The target is the type I-MYXAN CRISPR-associated protein Cas6/Cmx6 from an unclassified Nostoc.

Target sequence: MDLIFNLIGETVPLDHGHELFSAIAHFEPELHKLNTVGIHTIVGIPKEGVIQLTKNSRLRIRLPVDQVRLVYPLAGKSLKIGKHTIRLGIPEIYLLEPAERLRSRIVIIQGYQEPGC

Starting minibinder sequence: QLPPRRPAEVDVYNMKPATGKAYLYELDPDQTDIDIDKYEPDEVDYTITSNGKLRLSSVKVNRRYALVLEVPKSNSKGALIKYGGVRQPLEPV

Predicted complex (target, then binder):
């Protein structure tokens, strides 16, 4: 399932994934041990090393239903993400539906490269 | 026997072993997201191993991509992928 939090704030760092995870784990350290919890990056308008939040910017956290109690208490909390601060609203609960196509926004594929000719 | 080459791979979570098609959209250095409807991907085959590796055929490694996977519906819920040292949701398209 996903918990989808409304955001109150102006900006986050352009590359904020690790710092966002760390800010959330400050409130719930158990998240360092769990392979079942995923935290999506926040979407907004990129400008000069930051992302400007919009009305559509959300924090999305994916987790098993039986672990919701670890994350739901983030509602109303303020997160410090580097030098930026955002506040979380009340989350919506979204039950995942089956799909045939899945997307990431960004990945890096690790591995060998053969030497060039 | 010959030692295997290290495959082109990324960590995935909450996904069963499977094979299928993946679509890779190489990102410019300043891009963090793209409208995939406006670009042509590279189509490759993928394999998801029992130990949570998404392996890709014929892909340039150590590059930044947007990624689309064709998946069985049974493999679509709860899926996560590693980027930047953290697990991120895979989203329906």
């Amino acid at each position: 399932m996903d918990l989808i939090f409304n955001l109150i704030g102006e900006t986050v760092p352009l590359d904020h994934g690790h710092e966002l995870f760390s800010a959330i784990a400050h409130f719930e350290p158990e998240l360092h041990k769990l392979n079942t919890v995923g935290i999506h990056t926040i979407v907004g308008i990129p400008k000069e090393g930051v992302i400007q939040l919009t009305k559509n910017s959300r924090l999305r956290i994916r987790l098993p239903v039986d672990q919701v109690r670890l994350v739901y208490p983030l509602a109303g909390k303020s997160l410090k993400i580097g030098k930026h601060t955002i506040r979380l609203g009340i989350p919506e609960i979204y039950l995942l539906e089956p799909a045939e196509r899945l997307r990431s926004r960004i990945v890096i594929i690790q591995g060998y490269q053969e030497p060039g000719c | 026997q010959l030692p295997p080459r290290r495959p082109a791979e990324v960590d995935v979570y909450n996904m069963k072993p499977a094979t299928g098609k993946a679509y890779l959209y190489e990102l410019d250095p300043d891009q963090t997201d793209i409208d995939i409807d406006k670009y042509e991907p590279d189509e490759v085959d993928y394999t998801i191993t029992s130990n949570g590796k998404l392996r890709l055929s014929s892909v340039k490694v150590n590059r930044r991509y947007a990624l689309v996977l064709e998946v069985p519906k049974s493999n679509s819920k709860g899926a996560l992928i590693k980027y930047g040292g953290v697990r991120q949701p895979l989203e329906p398209v």

All structures here are predicted, and every effect on binding is a judgment from how a model scores the interface, with nothing measured.

The first mutant carries N62D, and predicted binding is unchanged. Binder position 62 lies in a strand and pairs with target I109 through a backbone hydrogen bond, which aspartate makes just as asparagine does. The starting design remains the template.

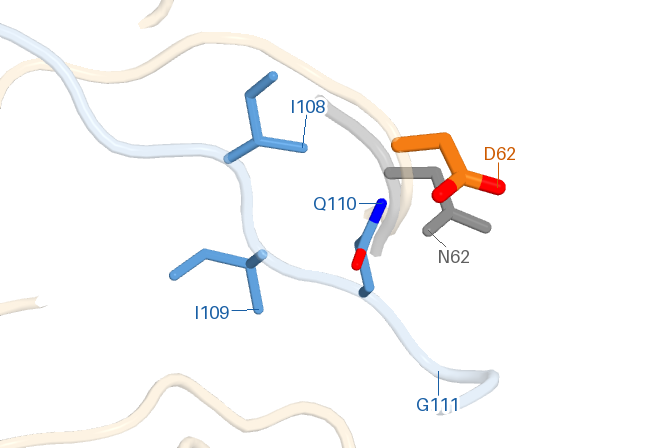
N62D beside target I108, I109, Q110 and G111, with the old side chain in gray, the new one in orange and target residues in blue. Only one of the repeated predictions is pictured each time, with dashes for its possible hydrogen bonds; the text follows the consensus of the predictions, so the two can differ.

V93A, at the binder's C-terminus, is predicted to be harmless. Valine rests against target R101, L102 and R103, whereas alanine reaches only R101. The backbone hydrogen bond to that arginine survives, and the extra reach of valine seems dispensable. With no gain, the template keeps V93.

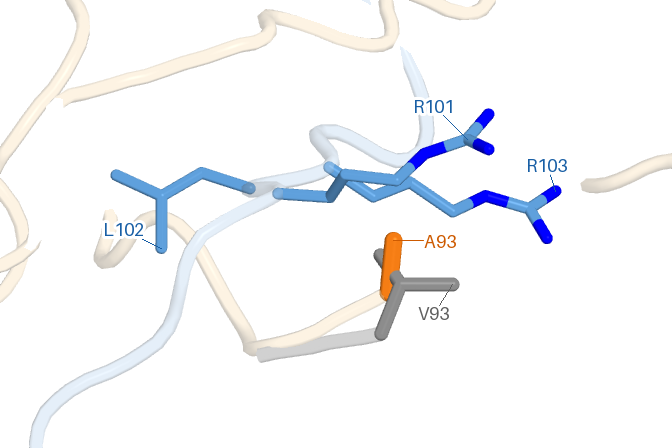
V93A with target R101, L102 and R103.

The mutant combining A66S and Q88H is superior by the score and becomes the template. In the binder strand running alongside target R103 to R105, A66 only grazes those residues. Serine adds a hydroxyl that hydrogen bonds to R103 and to the backbone of S104 and R105. Position 88 stays at the fringe of target I39 and T41 as either glutamine or histidine. The serine is thus the likelier source of the gain, though neither replacement is tested alone.

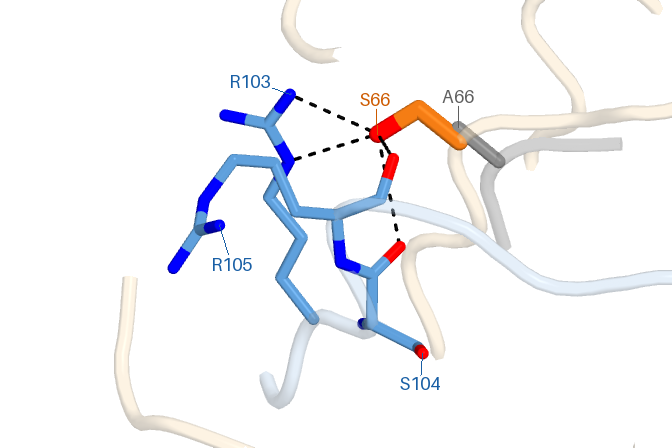
A66S with target R103, S104 and R105.

L27N together with Y83R is predicted to destabilize the complex, and neither is kept. Binder L27 reaches from a loop to target I106, a contact that asparagine nearly gives up. Arginine at strand position 83 retains the tyrosine's hydrogen bond to the backbone of target I106 but no longer covers I108. Both replacements withdraw nonpolar surface from the target's isoleucines, which plausibly explains the loss.

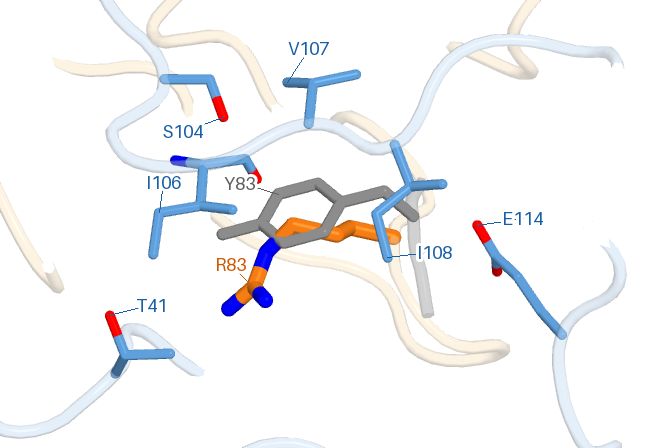
Y83R among target T41, S104, I106, V107, I108 and E114.

With D33W, predicted binding holds level, and the template stays. The aspartate in this binder loop forms a salt bridge with target R103 and leans on R105, while tryptophan keeps only the R105 contact. Either the salt bridge is worth little or the large ring makes up for it.

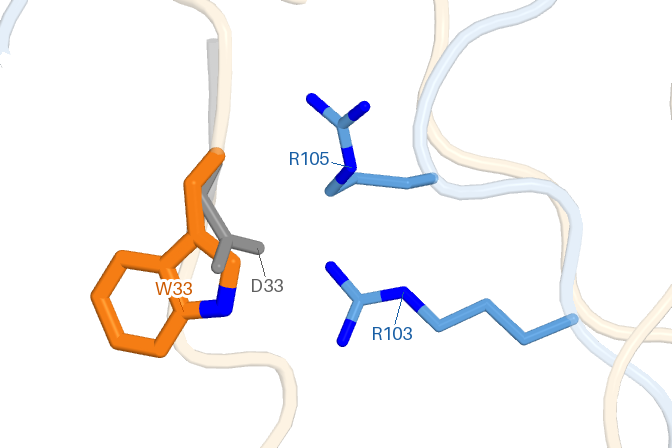
D33W with target R103 and R105.

M15W paired with L69I is neither superior nor inferior by the score, and is set aside. Binder loop position 15 hardly reaches target L102 with either side chain. At strand position 69, isoleucine preserves the backbone hydrogen bond to target L102 and adds side-chain contact with it, to no evident benefit.

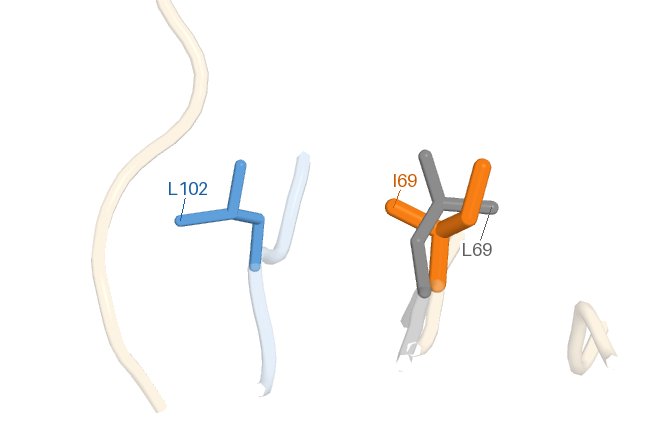
L69I next to target L102.

Replacing P89 and L90 together, as P89R and L90V, greatly reduces predicted binding, so the template is retained. Binder P89 lies in a strand against target G38, I39, H40 and R62. Arginine gains a salt bridge to target D2 and a backbone hydrogen bond to I39, but brings its positive charge close to target R60 and R62. Next door, valine keeps the leucine's backbone hydrogen bond to target R62 while trading contact with S104 for R103. Binder E91 also loses its salt bridge to target R60. Repulsion among the arginines is a reasonable suspect, although the valine may share the blame.

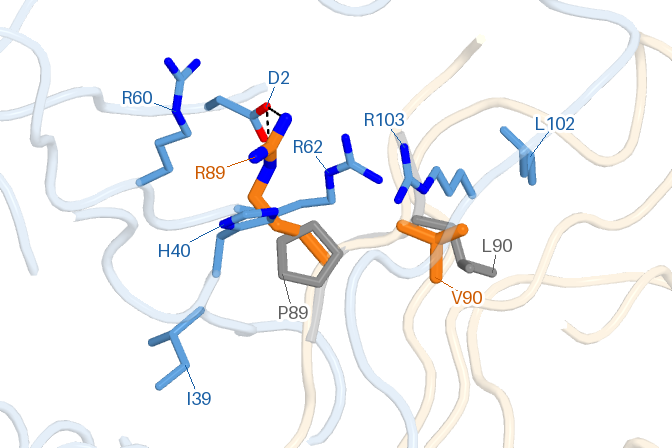
P89R and L90V with target D2, I39, H40, R60, R62, L102 and R103.

The E70D and L80A mutant is far inferior by the score and is dropped. Binder E70 only brushes target E100, and aspartate picks up a salt bridge with target R101. Binder L80, however, extends from its strand to target G38 and R62, and alanine is too short to hold any steady contact. Losing the leucine's nonpolar bulk probably outweighs the new charge pair.

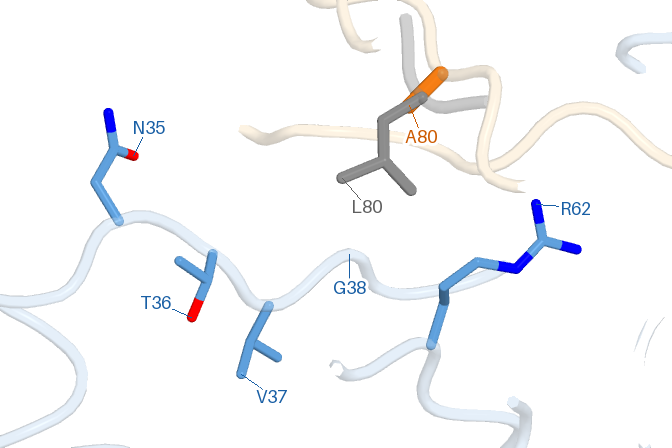
L80A facing target N35, T36, V37, G38 and R62.

N75D with L90Y is predicted to be harmful, and the template stands. Binder N75, in a loop, has only a marginal contact with target L102, which aspartate loses. Tyrosine at 90 keeps the leucine's contacts with target R62, L102 and S104 and adds R103, yet binder A79 and L80 both let go of target R62. The larger ring may disturb that neighborhood, but its effect cannot be separated from the aspartate's.

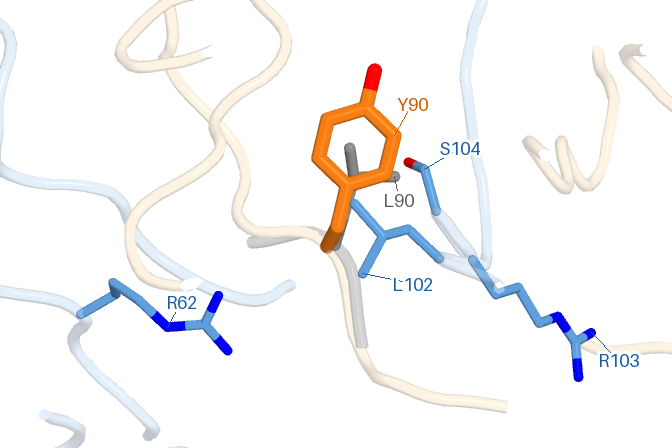
L90Y with target R62, L102, R103 and S104.

S76I leaves predicted binding where it was and is not adopted. The serine in this binder loop hydrogen bonds to the backbone of target A99 and touches A99 and L102. Isoleucine cannot make that bond but spreads onto target P98, so added nonpolar contact may offset the lost polar one.

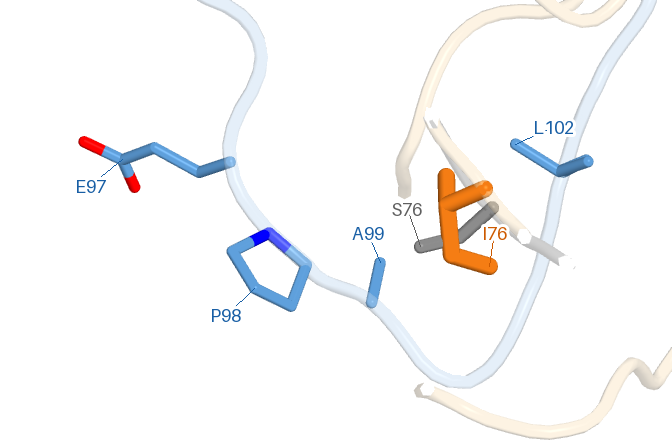
S76I with target E97, P98, A99 and L102.

Predicted binding improves with K77L, giving a new template. Lysine and leucine at this binder loop position touch the same target residues, L96, E97 and P98, and the lysine has no salt bridge to lose. Leucine presumably makes a better partner for the nonpolar surfaces of target L96 and P98, with no charge to desolvate. Nearby, binder L80 gains contact with target T36.

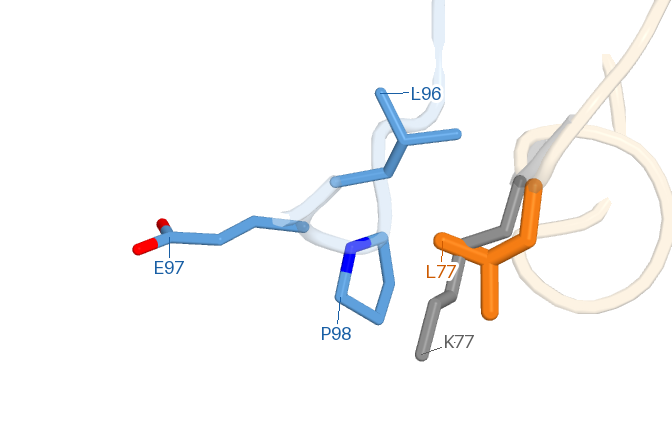
K77L against target L96, E97 and P98.

E70H is predicted to be neutral, so E70 stays. Histidine settles against target R101, where glutamate only skims E100. This tolerance at binder position 70 fits the idea that L80A drove the earlier large loss, although histidine is no direct test of aspartate.

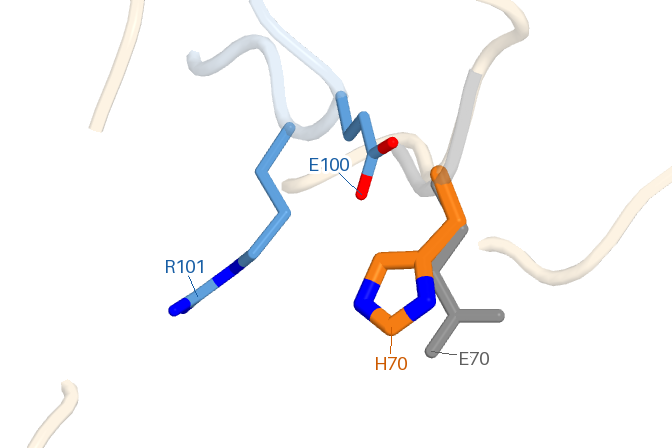
E70H with target E100 and R101.

Combining D30N and L69F neither stabilizes nor destabilizes the modelled complex, and the template is unaltered. Binder loop residue 30 stays on the margin of target L14 and P46. Phenylalanine at 69, like isoleucine before it, keeps the backbone hydrogen bond to target L102 and adds side-chain contact. The main chain appears to matter more here than the choice of hydrophobic residue.

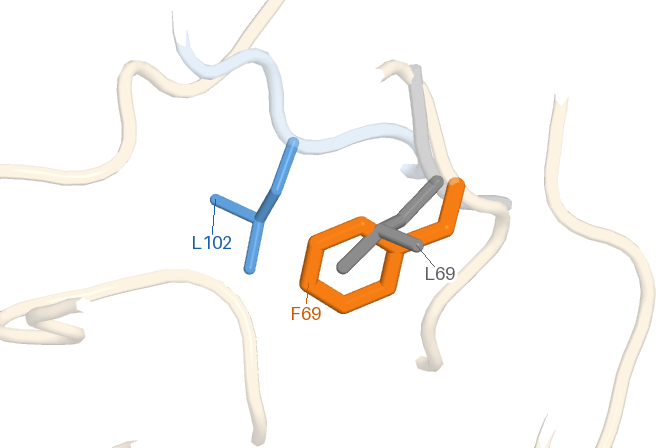
L69F next to target L102.

For K73I, predicted binding is unchanged, and the lysine is retained. It lies in a binder loop against target P98 and E100, while isoleucine touches only E100. Unlike leucine at 77, this nonpolar replacement gives up the proline, which may be why it brings no benefit.

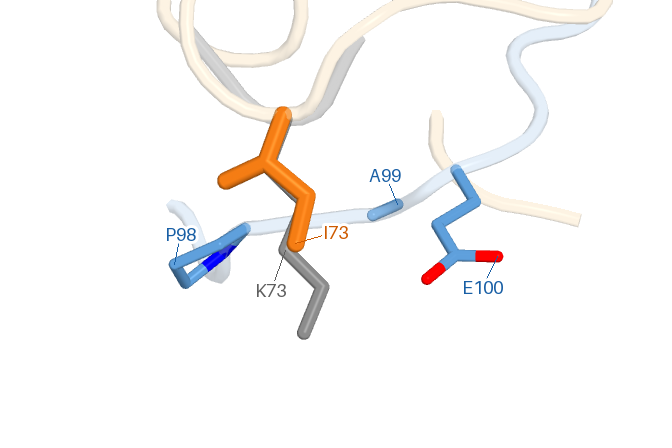
K73I with target P98, A99 and E100.

S76E plus R87F reduces predicted binding and is not carried forward. Glutamate at binder position 76 loses both the serine's hydrogen bond to target A99 and its contacts with P98 and A99, which isoleucine had supplied. In a binder strand, R87 donates hydrogen bonds to the backbone of target L34 and V37. Phenylalanine cannot, although it keeps the contact with N35 and the backbone pairing with I39. Either set of losses could account for the result.

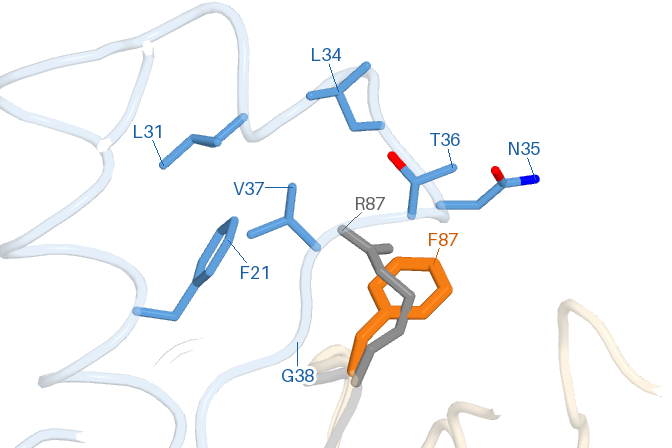
R87F among target F21, L31, L34, N35, T36, V37 and G38.

N62D with P89I is predicted to stabilize the complex and becomes the template. Binder D62 again simply preserves the backbone bond to target I109. Isoleucine at 89, unlike proline, has an amide hydrogen to donate, and it pairs with the backbone of target I39 while lying against H40, R60 and R62. Arginine made that backbone bond too, but isoleucine does so without crowding positive charges together. Since N62D alone was neutral in the starting design, P89I probably supplies the gain.

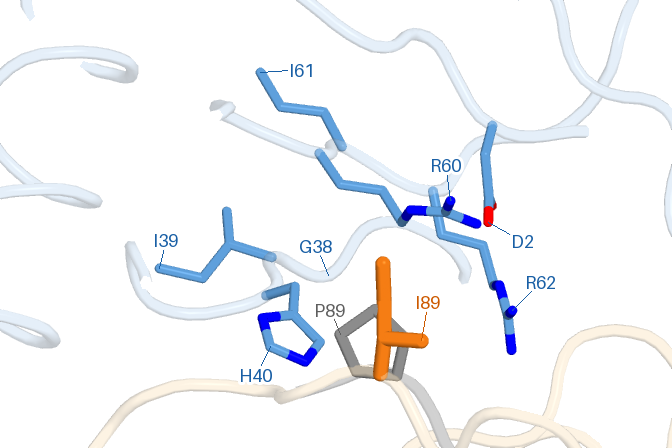
P89I with target D2, G38, I39, H40, R60, I61 and R62.

This last template is the best design of the run, carrying N62D, A66S, K77L, Q88H and P89I. It is far superior to the start by the score, and its interface is predicted with confidence.

Final sequence: QLPPRRPAEVDVYNMKPATGKAYLYELDPDQTDIDIDKYEPDEVDYTITSNGKLRLSSVKVDRRYSLVLEVPKSNSLGALIKYGGVRHILEPV

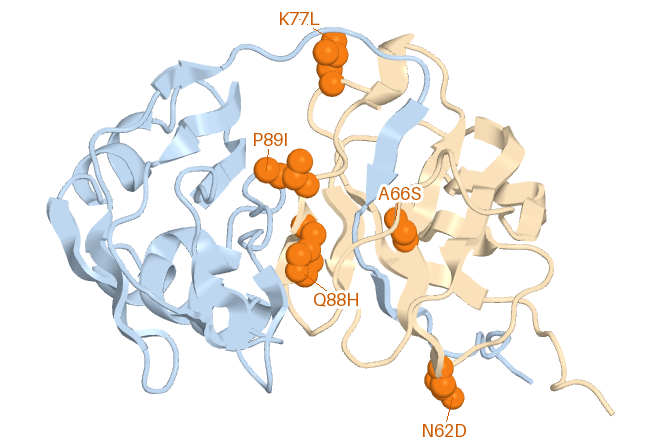
The whole final complex, with the target in pale blue, the binder in pale orange and side chains that differ from the start as orange spheres.

For this target, the predictions favor a binder built on backbone pairing. Binder residues 62 to 71 follow the target from I109 to E100, residues 87 and 89 pair with target I39, and the binder's tail bonds to target R101 and R103. A small hydroxyl at binder position 66 appears to reinforce this arrangement by reaching the target backbone at S104 and R105.

Around that framework, the predictions favor leucine at 77 against target L96 and P98, a bulky nonpolar residue at 80 over target G38 and R62, and an uncharged side chain such as isoleucine at 89. Binder L27 and Y83 are worth keeping against target I106 and I108, as are R87 for its bonds to the target backbone and leucine at 90, though that evidence comes from paired replacements. Position 76 accepts serine or isoleucine, and positions 33, 62, 69, 70, 73 and 93 also show some latitude.

The changes to avoid, as far as paired mutants can tell, are positive charge beside target R60 and R62, a truncated side chain at binder position 80, polar residues facing the target's isoleucines, and replacements at 76 that abandon target A99. A new salt bridge is no assurance of better predicted binding, since both mutants with the largest losses gain one.